Lessons from redesigning a nanobody against a YbbR-like domain

The target is a YbbR-like domain-containing protein from Hydrogenothermaceae, shown here as a sequence that may be one domain of it: MEKIRKPLLNNWYLKIFALFVAFLLWLNLNYFERAKFELVIPVEVINLPENYKVERIYPNKVNVSVEGNIKNLSRLKLSKIKAFCDASNVKIGENELPVIVQSKEKSLTIKKVEPSYIKVYIKH

The binder is a nanobody of 126 residues, and the starting design was: QVQLVESGGGSVQAGGSLRLSCAASGNTSSIKTFGWFRQAPGKEREGVAALFIDNDVAYYADSVKGRFTVSLDNAKNTVYLQMNSLKPEDTALYYCAANDDNNFYIPPTPKNMKYWGQGTQVTVSA

Residues are numbered sequentially along each chain as shown. The structures and the outcomes below are all computed, with a model judging predicted interfaces, and nothing was measured in a laboratory.

The site on the target has two faces. One is a strand region running through Lys36, Phe37, Glu38, Leu39, Val40 and Pro42, with Lys61, Ser65 and Ile81 on neighboring strands. The other runs from Leu73 to Ser79, through Ser74, Arg75, Leu76, Lys77 and Leu78. Greasy side chains are therefore interspersed with positive charges, mainly Lys36, Lys61, Arg75 and Lys77.

The starting nanobody met the strands mostly with its second binding loop, CDR2, and the framework just after it. Phe52 rested against Leu78, Val57 against Ile41, Tyr59 against Leu39 and Tyr60 against Val40. Ala58 paired backbone to backbone with Val40. Asp56 formed a salt bridge with target Lys61, Asp54 one with Arg75, and framework Lys65 one with Glu38. From the third loop, CDR3, Ile106 reached Phe37, Leu73 and Leu78, and Asn102 hydrogen-bonded to Arg75. One feature looked awkward: Lys32 in CDR1 sat close to Arg75, like charge against like. Each trial below changed the best design so far, which at first was this one.

Trial 1 combined two swaps, Val57 to Tyr in CDR2 and Pro107 to Val in CDR3. Val57 touched target Ile41, while Pro107 only came near Phe37, Lys71 and Asn72. Applied to this binder, the pair was predicted to be strongly detrimental to binding the target, so the starting design was kept. The model could not place either new residue with confidence, so there were no contacts to compare. Tyr is much bulkier than Val and may not have fitted at 57, but with two swaps made together this remains a guess.

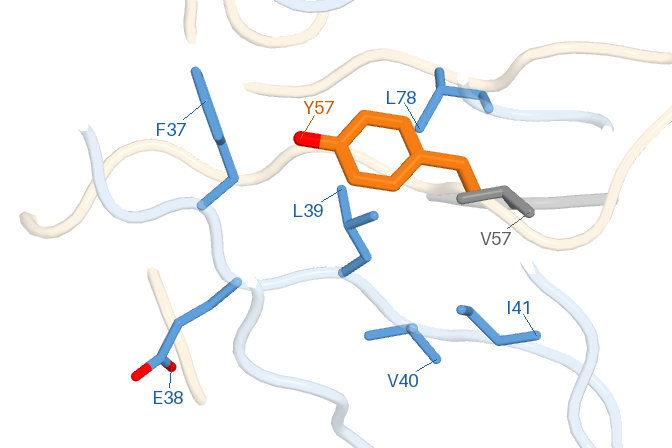
Val57 to Tyr, with the variant laid onto the earlier design's pose; the old side chain is gray, the new one orange, and target residues including Leu39, Val40, Ile41 and Leu78 are blue. Throughout, dashed lines are the polar contacts of just the one model drawn; the text counts only contacts that most of the models share.

Trial 2 combined Ala58 to Ile in CDR2 with Tyr105 to Arg in CDR3. Ala58 held a backbone pairing with target Val40 but offered little side chain, and Tyr105 made only slight contact with Leu73 and Arg75. Predicted affinity for the target: much improved. This became the best design so far. Ile58 kept the backbone pairing and added side-chain contact with Val40, a likely benefit of putting a larger greasy group beside a greasy residue. Arg105 did little, grazing Leu73. Elsewhere Tyr59 gained Phe37, Tyr60 gained a backbone pairing with Glu38, and Asp62 reached Lys36, while Asp54 and Asn102 both lost their bonds to Arg75. The contacts point toward Ile58, but the trial did not separate the two swaps.

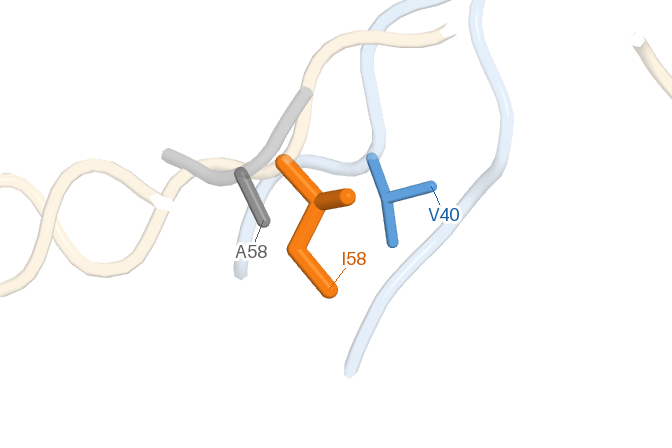
Ala58 to Ile beside target Val40.

Trial 3 made one swap, Tyr59 to Glu in CDR2. Tyr59 lay against target Phe37 and Leu39. The outcome was a much worse binder, by the model's prediction, and the best design so far stayed as it was. The model found no reliable placement for Glu59. A likely reason is that a charged side chain is poorly suited to a greasy patch that an aromatic ring had covered.

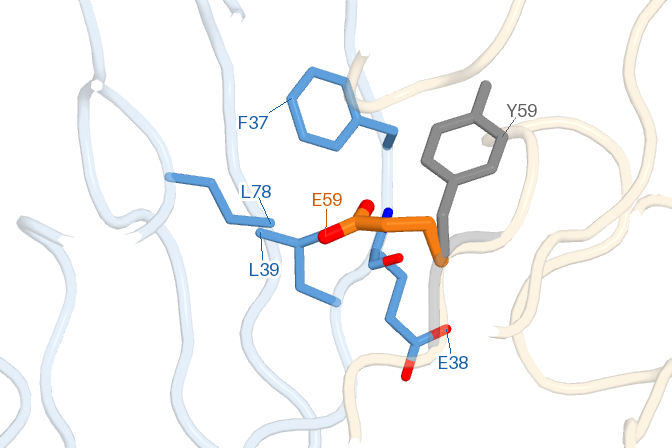
Tyr59 to Glu, with the variant laid onto the earlier design's pose, near target Phe37, Glu38, Leu39 and Leu78.

Trial 4 changed Asp56 to Tyr, also in CDR2. Asp56 formed the salt bridge with target Lys61. For this swap, the model expected binding to fall sharply, and the design was not carried forward. Tyr56 made only passing contact with Val40 and Pro42. There were gains in CDR3, where the Arg105 side chain hydrogen-bonded to the backbone of Ser74 and Ile106 touched Leu76, but they did not make up the difference. The loss probably reflects the missing negative charge opposite Lys61.

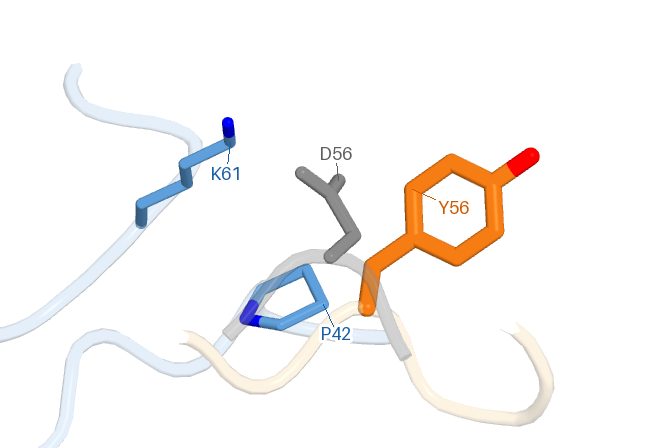
Asp56 to Tyr near target Pro42 and Lys61.

Trial 5 returned to position 107 in CDR3, this time alone, with Pro107 to Phe. In the best design so far, Pro107 made only a light contact with target Ile70. Applied to this binder, the swap was predicted to be beneficial for binding the target, and it was carried forward. Phe107 settled against Phe37 and Leu73 and paired backbone to backbone with Leu76. A large greasy side chain likely suits this greasy pocket better than the small proline did.

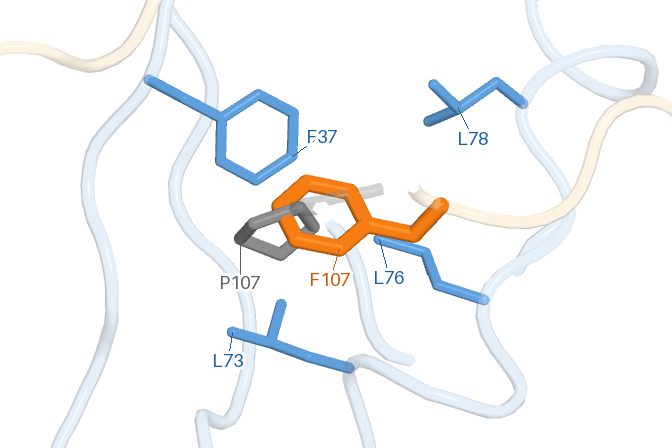
Pro107 to Phe, with the old binder laid onto the new pose, near target Phe37, Leu73, Leu76 and Leu78.

Trial 6 swapped two neighbors in CDR3, Phe104 to Asp and Arg105 to Tyr, the second restoring the residue found in the starting design. Phe104 made slight contact with target Lys77 and Leu78. Arg105 paired through its backbone with Leu78 and lay against Ser79. Predicted affinity for the target: improved. The double swap became the best design so far. Asp104 now touched Lys77, paired through its backbone with Leu78 and hydrogen-bonded to Ser79, while Tyr105 covered Arg75 and Lys77. The likely reason is charge: the binder lost a positive residue and gained a negative one in a region with two positive target residues. How much each swap contributed is unknown.

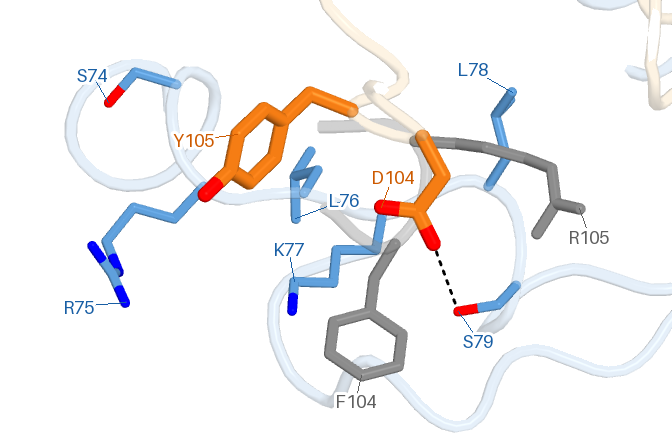
Phe104 to Asp and Arg105 to Tyr near target Arg75, Lys77, Leu78 and Ser79.

Trial 7 combined two CDR2 swaps, Val57 to Lys and Tyr59 to Ile. Val57 now touched target Leu78, and Tyr59 still covered Phe37 and Leu39. The predicted result was a worse binder, so the best design so far was retained. The new contacts looked respectable. Lys57 lay against Ile41 and its side chain hydrogen-bonded to the backbone of Leu78 and Ile81, while Ile59 touched Phe37, Leu39 and Leu78. The contact list does not explain the drop, and the two swaps cannot be told apart.

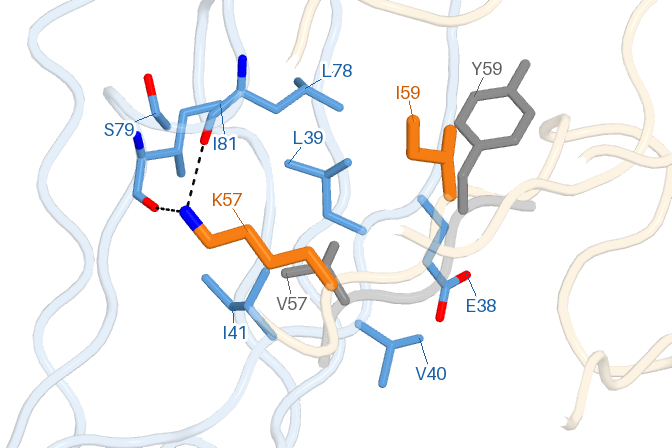
Val57 to Lys and Tyr59 to Ile near target residues including Leu39, Ile41, Leu78 and Ile81.

Trial 8 tested position 59 alone, with Tyr59 to Met. The tyrosine's partners were again target Phe37 and Leu39. For this swap, the model expected binding to fall, and the design was set aside. Met59 kept both partners, and the backbones of Asp56 and Asp62 gained hydrogen bonds to Lys61 and Lys36. Contacts alone therefore do not account for the loss. Met is greasy but has no aromatic ring, which may matter beside Phe37.

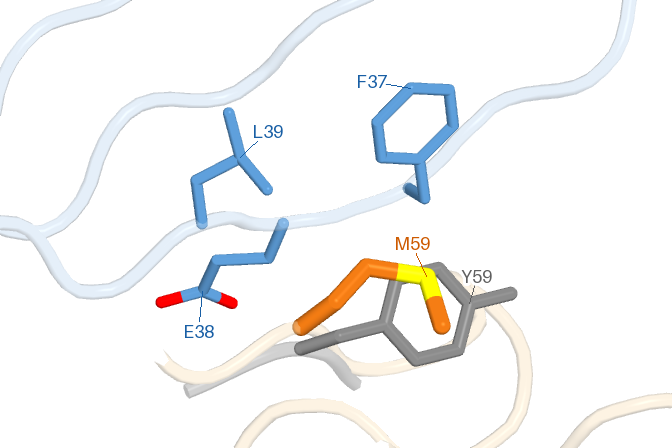
Tyr59 to Met near target Phe37, Glu38 and Leu39.

Trial 9 changed Phe107 to Ile in CDR3. Phe107 lay against target Phe37 and Leu73. Applied to this binder, the swap was predicted to be about neutral for binding the target, and Phe107 was kept. Ile107 touched the same two residues. This suggests that the spot calls for a sizable greasy side chain more than for an aromatic one.

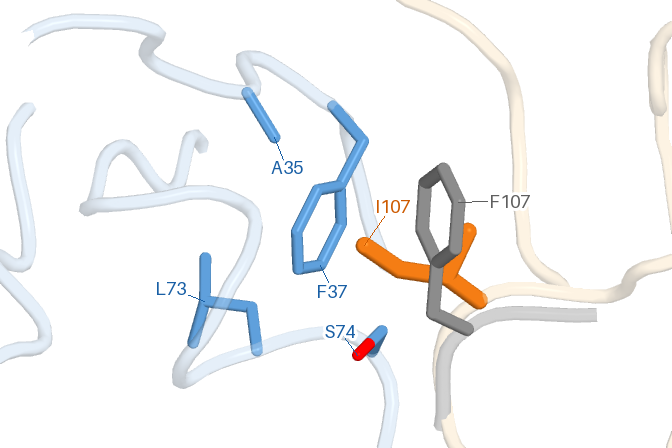
Phe107 to Ile near target Ala35, Phe37, Leu73 and Ser74.

Trial 10 combined Phe52 to Val in CDR2 with Asp104 to Tyr in CDR3. Phe52 rested on target Leu78, and Asp104 had its contacts with Lys77, Leu78 and Ser79. Predicted affinity for the target: much worsened. The best design so far did not change. Val52 still reached Leu78, but Tyr104 held no steady contact with the target. Ile58 also lost its side-chain contact with Val40, although Val57 gained Ile41. Losing the acid near Lys77 is the most visible change and a plausible cause, but the swap at 52 may have contributed.

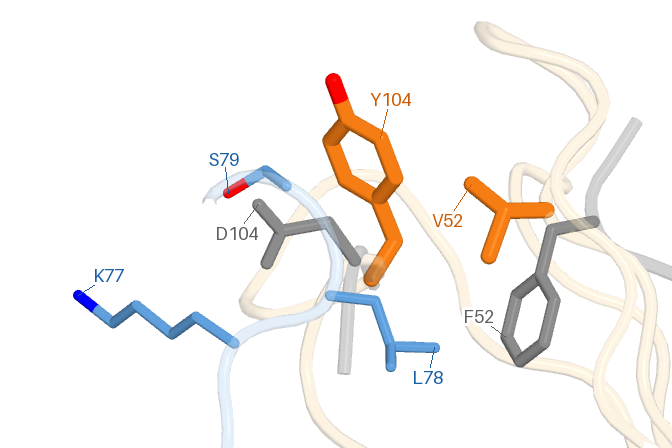
Asp104 to Tyr and Phe52 to Val near target Lys77, Leu78 and Ser79.

Trial 11 combined Ile58 to Val in CDR2 with Phe107 to Leu in CDR3. Ile58 held target Val40 through both backbone and side chain, and Phe107 covered Phe37 and Leu73. The prediction was essentially no change in binding, and the earlier design was kept. Both new residues preserved the contacts of the old ones. Asp104 lost its touch on Lys77, while Val57 gained Ile41 and the backbone of Asp56 gained a hydrogen bond to Lys61. Greasy-for-greasy exchange at both positions is the simplest reading, though opposing effects could also have canceled.

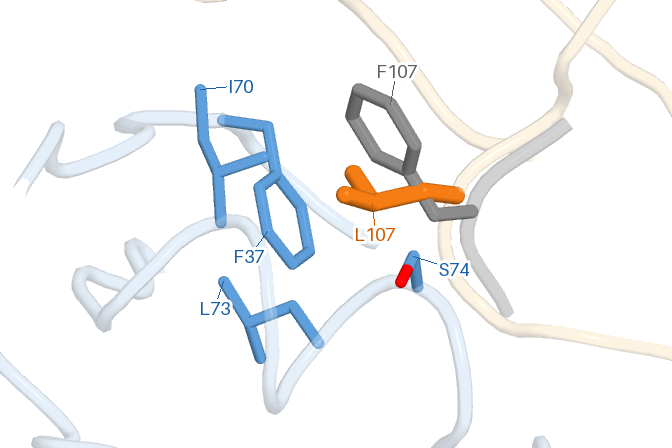
Phe107 to Leu near target Phe37, Ile70, Leu73 and Ser74.

Trial 12 combined Val57 to Phe in CDR2 with Phe107 to Gln in CDR3. Val57 touched target Leu78, and Phe107 again covered Phe37 and Leu73. For this pair, the model expected binding to fall sharply, and it was not carried forward. Phe57 did find Phe37, Leu39 and Leu78, and Gln107 hydrogen-bonded to Ser74. However, the whole binder shifted. Asp56 lost its salt bridge with Lys61, and Ile58 lost its hold on Val40, where Asn55 took over the backbone pairing. The broken salt bridge probably hurt, but which swap caused the shift is unclear.

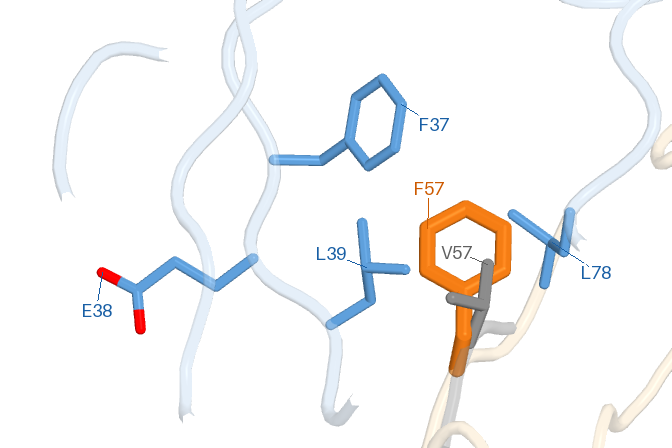
Val57 to Phe, with the old binder laid onto the new pose, near target Phe37, Glu38, Leu39 and Leu78.

Trial 13 changed Tyr59 to Trp. Tyr59 still covered target Phe37 and Leu39. Applied to this binder, the swap was predicted to be about neutral for binding the target, so Tyr59 stayed. Trp59 touched the same two residues. The backbone of Asp56 gained a hydrogen bond to Lys61, and Asp104 lost its contact with Lys77. Trading one large aromatic ring for another probably explains the small effect.

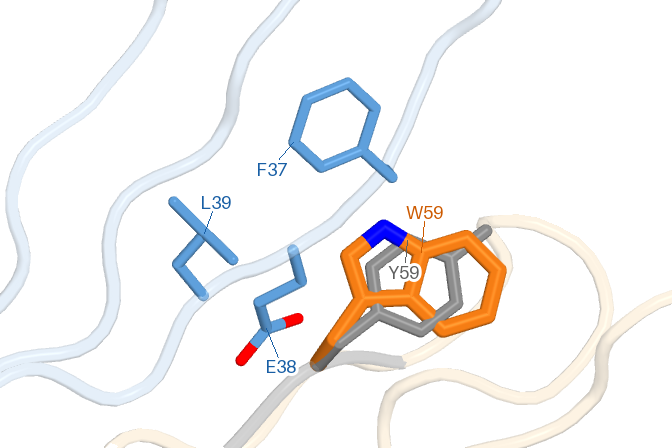
Tyr59 to Trp near target Phe37, Glu38 and Leu39.

Trial 14 combined two CDR3 swaps, Asp104 to Glu and Ile106 to Gly. Asp104 served Lys77, Leu78 and Ser79 on the target. Ile106 was the most connected residue in the binder, touching Phe37, Leu39, Leu76, Lys77, Leu78 and Ile81 and pairing through its backbone with Leu76. Predicted affinity for the target: worsened. The best design so far stood. Glu104 kept Lys77 and a backbone hydrogen bond to Ser79 but lost the pairing with Leu78. Gly106 merely brushed Leu76. Removing the greasy side chain at 106 is the likelier cause, although the swap at 104 was not tested separately.

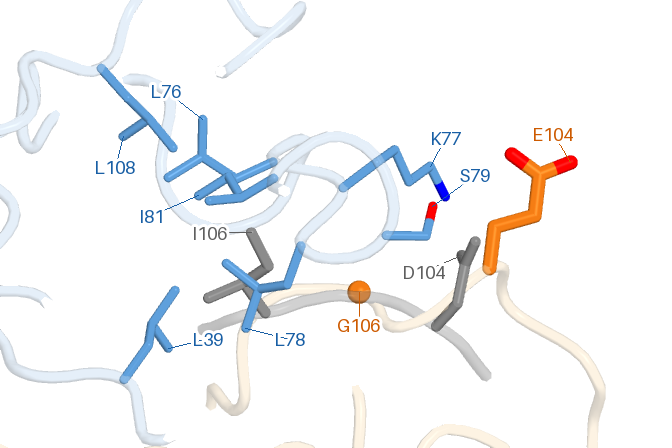
Asp104 to Glu and Ile106 to Gly near target residues including Leu39, Leu76, Lys77, Leu78 and Ile81.

Trial 15 combined Phe52 to Leu in CDR2 with Phe107 to Ser in CDR3. Phe52 rested on target Leu78, and Phe107 covered Phe37 and Leu73. The model predicted a worse binder, and the best design so far was left in place. Leu52 still reached Leu78. Ser107 gave up the greasy contacts for a side-chain hydrogen bond to the backbone of Leu73. A small polar residue probably covers this greasy spot poorly, but the swap at 52 could have added to the loss.

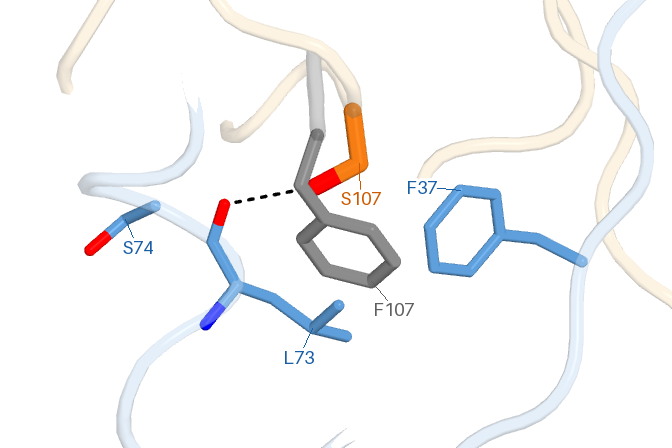
Phe107 to Ser near target Phe37, Leu73 and Ser74.

The overall best was therefore the design produced in trial 6, predicted to bind far better than the start, with an interface the model placed confidently. It differs from the start at three positions, with Ile58, Asp104 and Phe107; Tyr105 is the original residue. Its sequence is: QVQLVESGGGSVQAGGSLRLSCAASGNTSSIKTFGWFRQAPGKEREGVAALFIDNDVIYYADSVKGRFTVSLDNAKNTVYLQMNSLKPEDTALYYCAANDDNNDYIFPTPKNMKYWGQGTQVTVSA

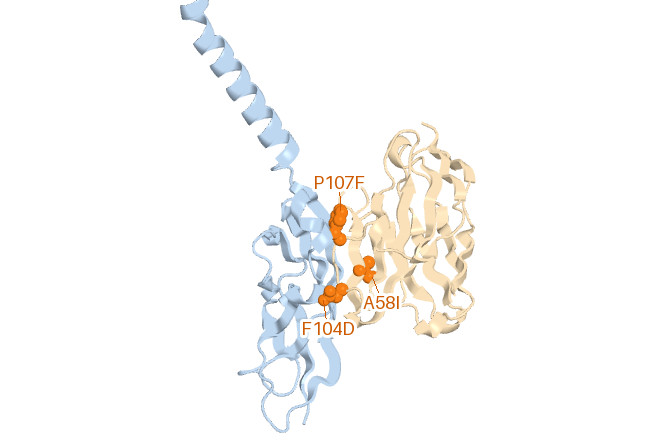
The whole final complex, with the target in pale blue, the binder in pale orange, and the side chains that differ from the start as orange spheres.

What does this target want from a binder? The predictions favor greasy side chains over its greasy patches and negative charge beside its lysines. Position 59 favors a large aromatic residue against Phe37 and Leu39: Tyr and Trp were about equal, while Met and Glu each lost alone. Position 107 favors a sizable greasy residue against Phe37 and Leu73. Phe beat Pro, Ile matched Phe, and Leu did so alongside a second swap, whereas Ser and Gln appeared only in losing pairs. Position 58 favors Ile or possibly Val against Val40, though neither was tested alone.

For charge, Asp56 opposite Lys61 is the clearest case, since replacing it alone cost a great deal. Asp104 near Lys77 and Ser79 looks favorable too, but every swap there came with another. The same caution applies to Ile106, which appears to anchor the center of the interface, and to Phe52 and Val57, where every replacement tried sat in a losing pair. The predictions advise against placing a charge at 59, giving up the acid at 56, or putting small or polar residues at 107. They also show that keeping the same contacts does not guarantee keeping the predicted affinity, as Met59 made plain.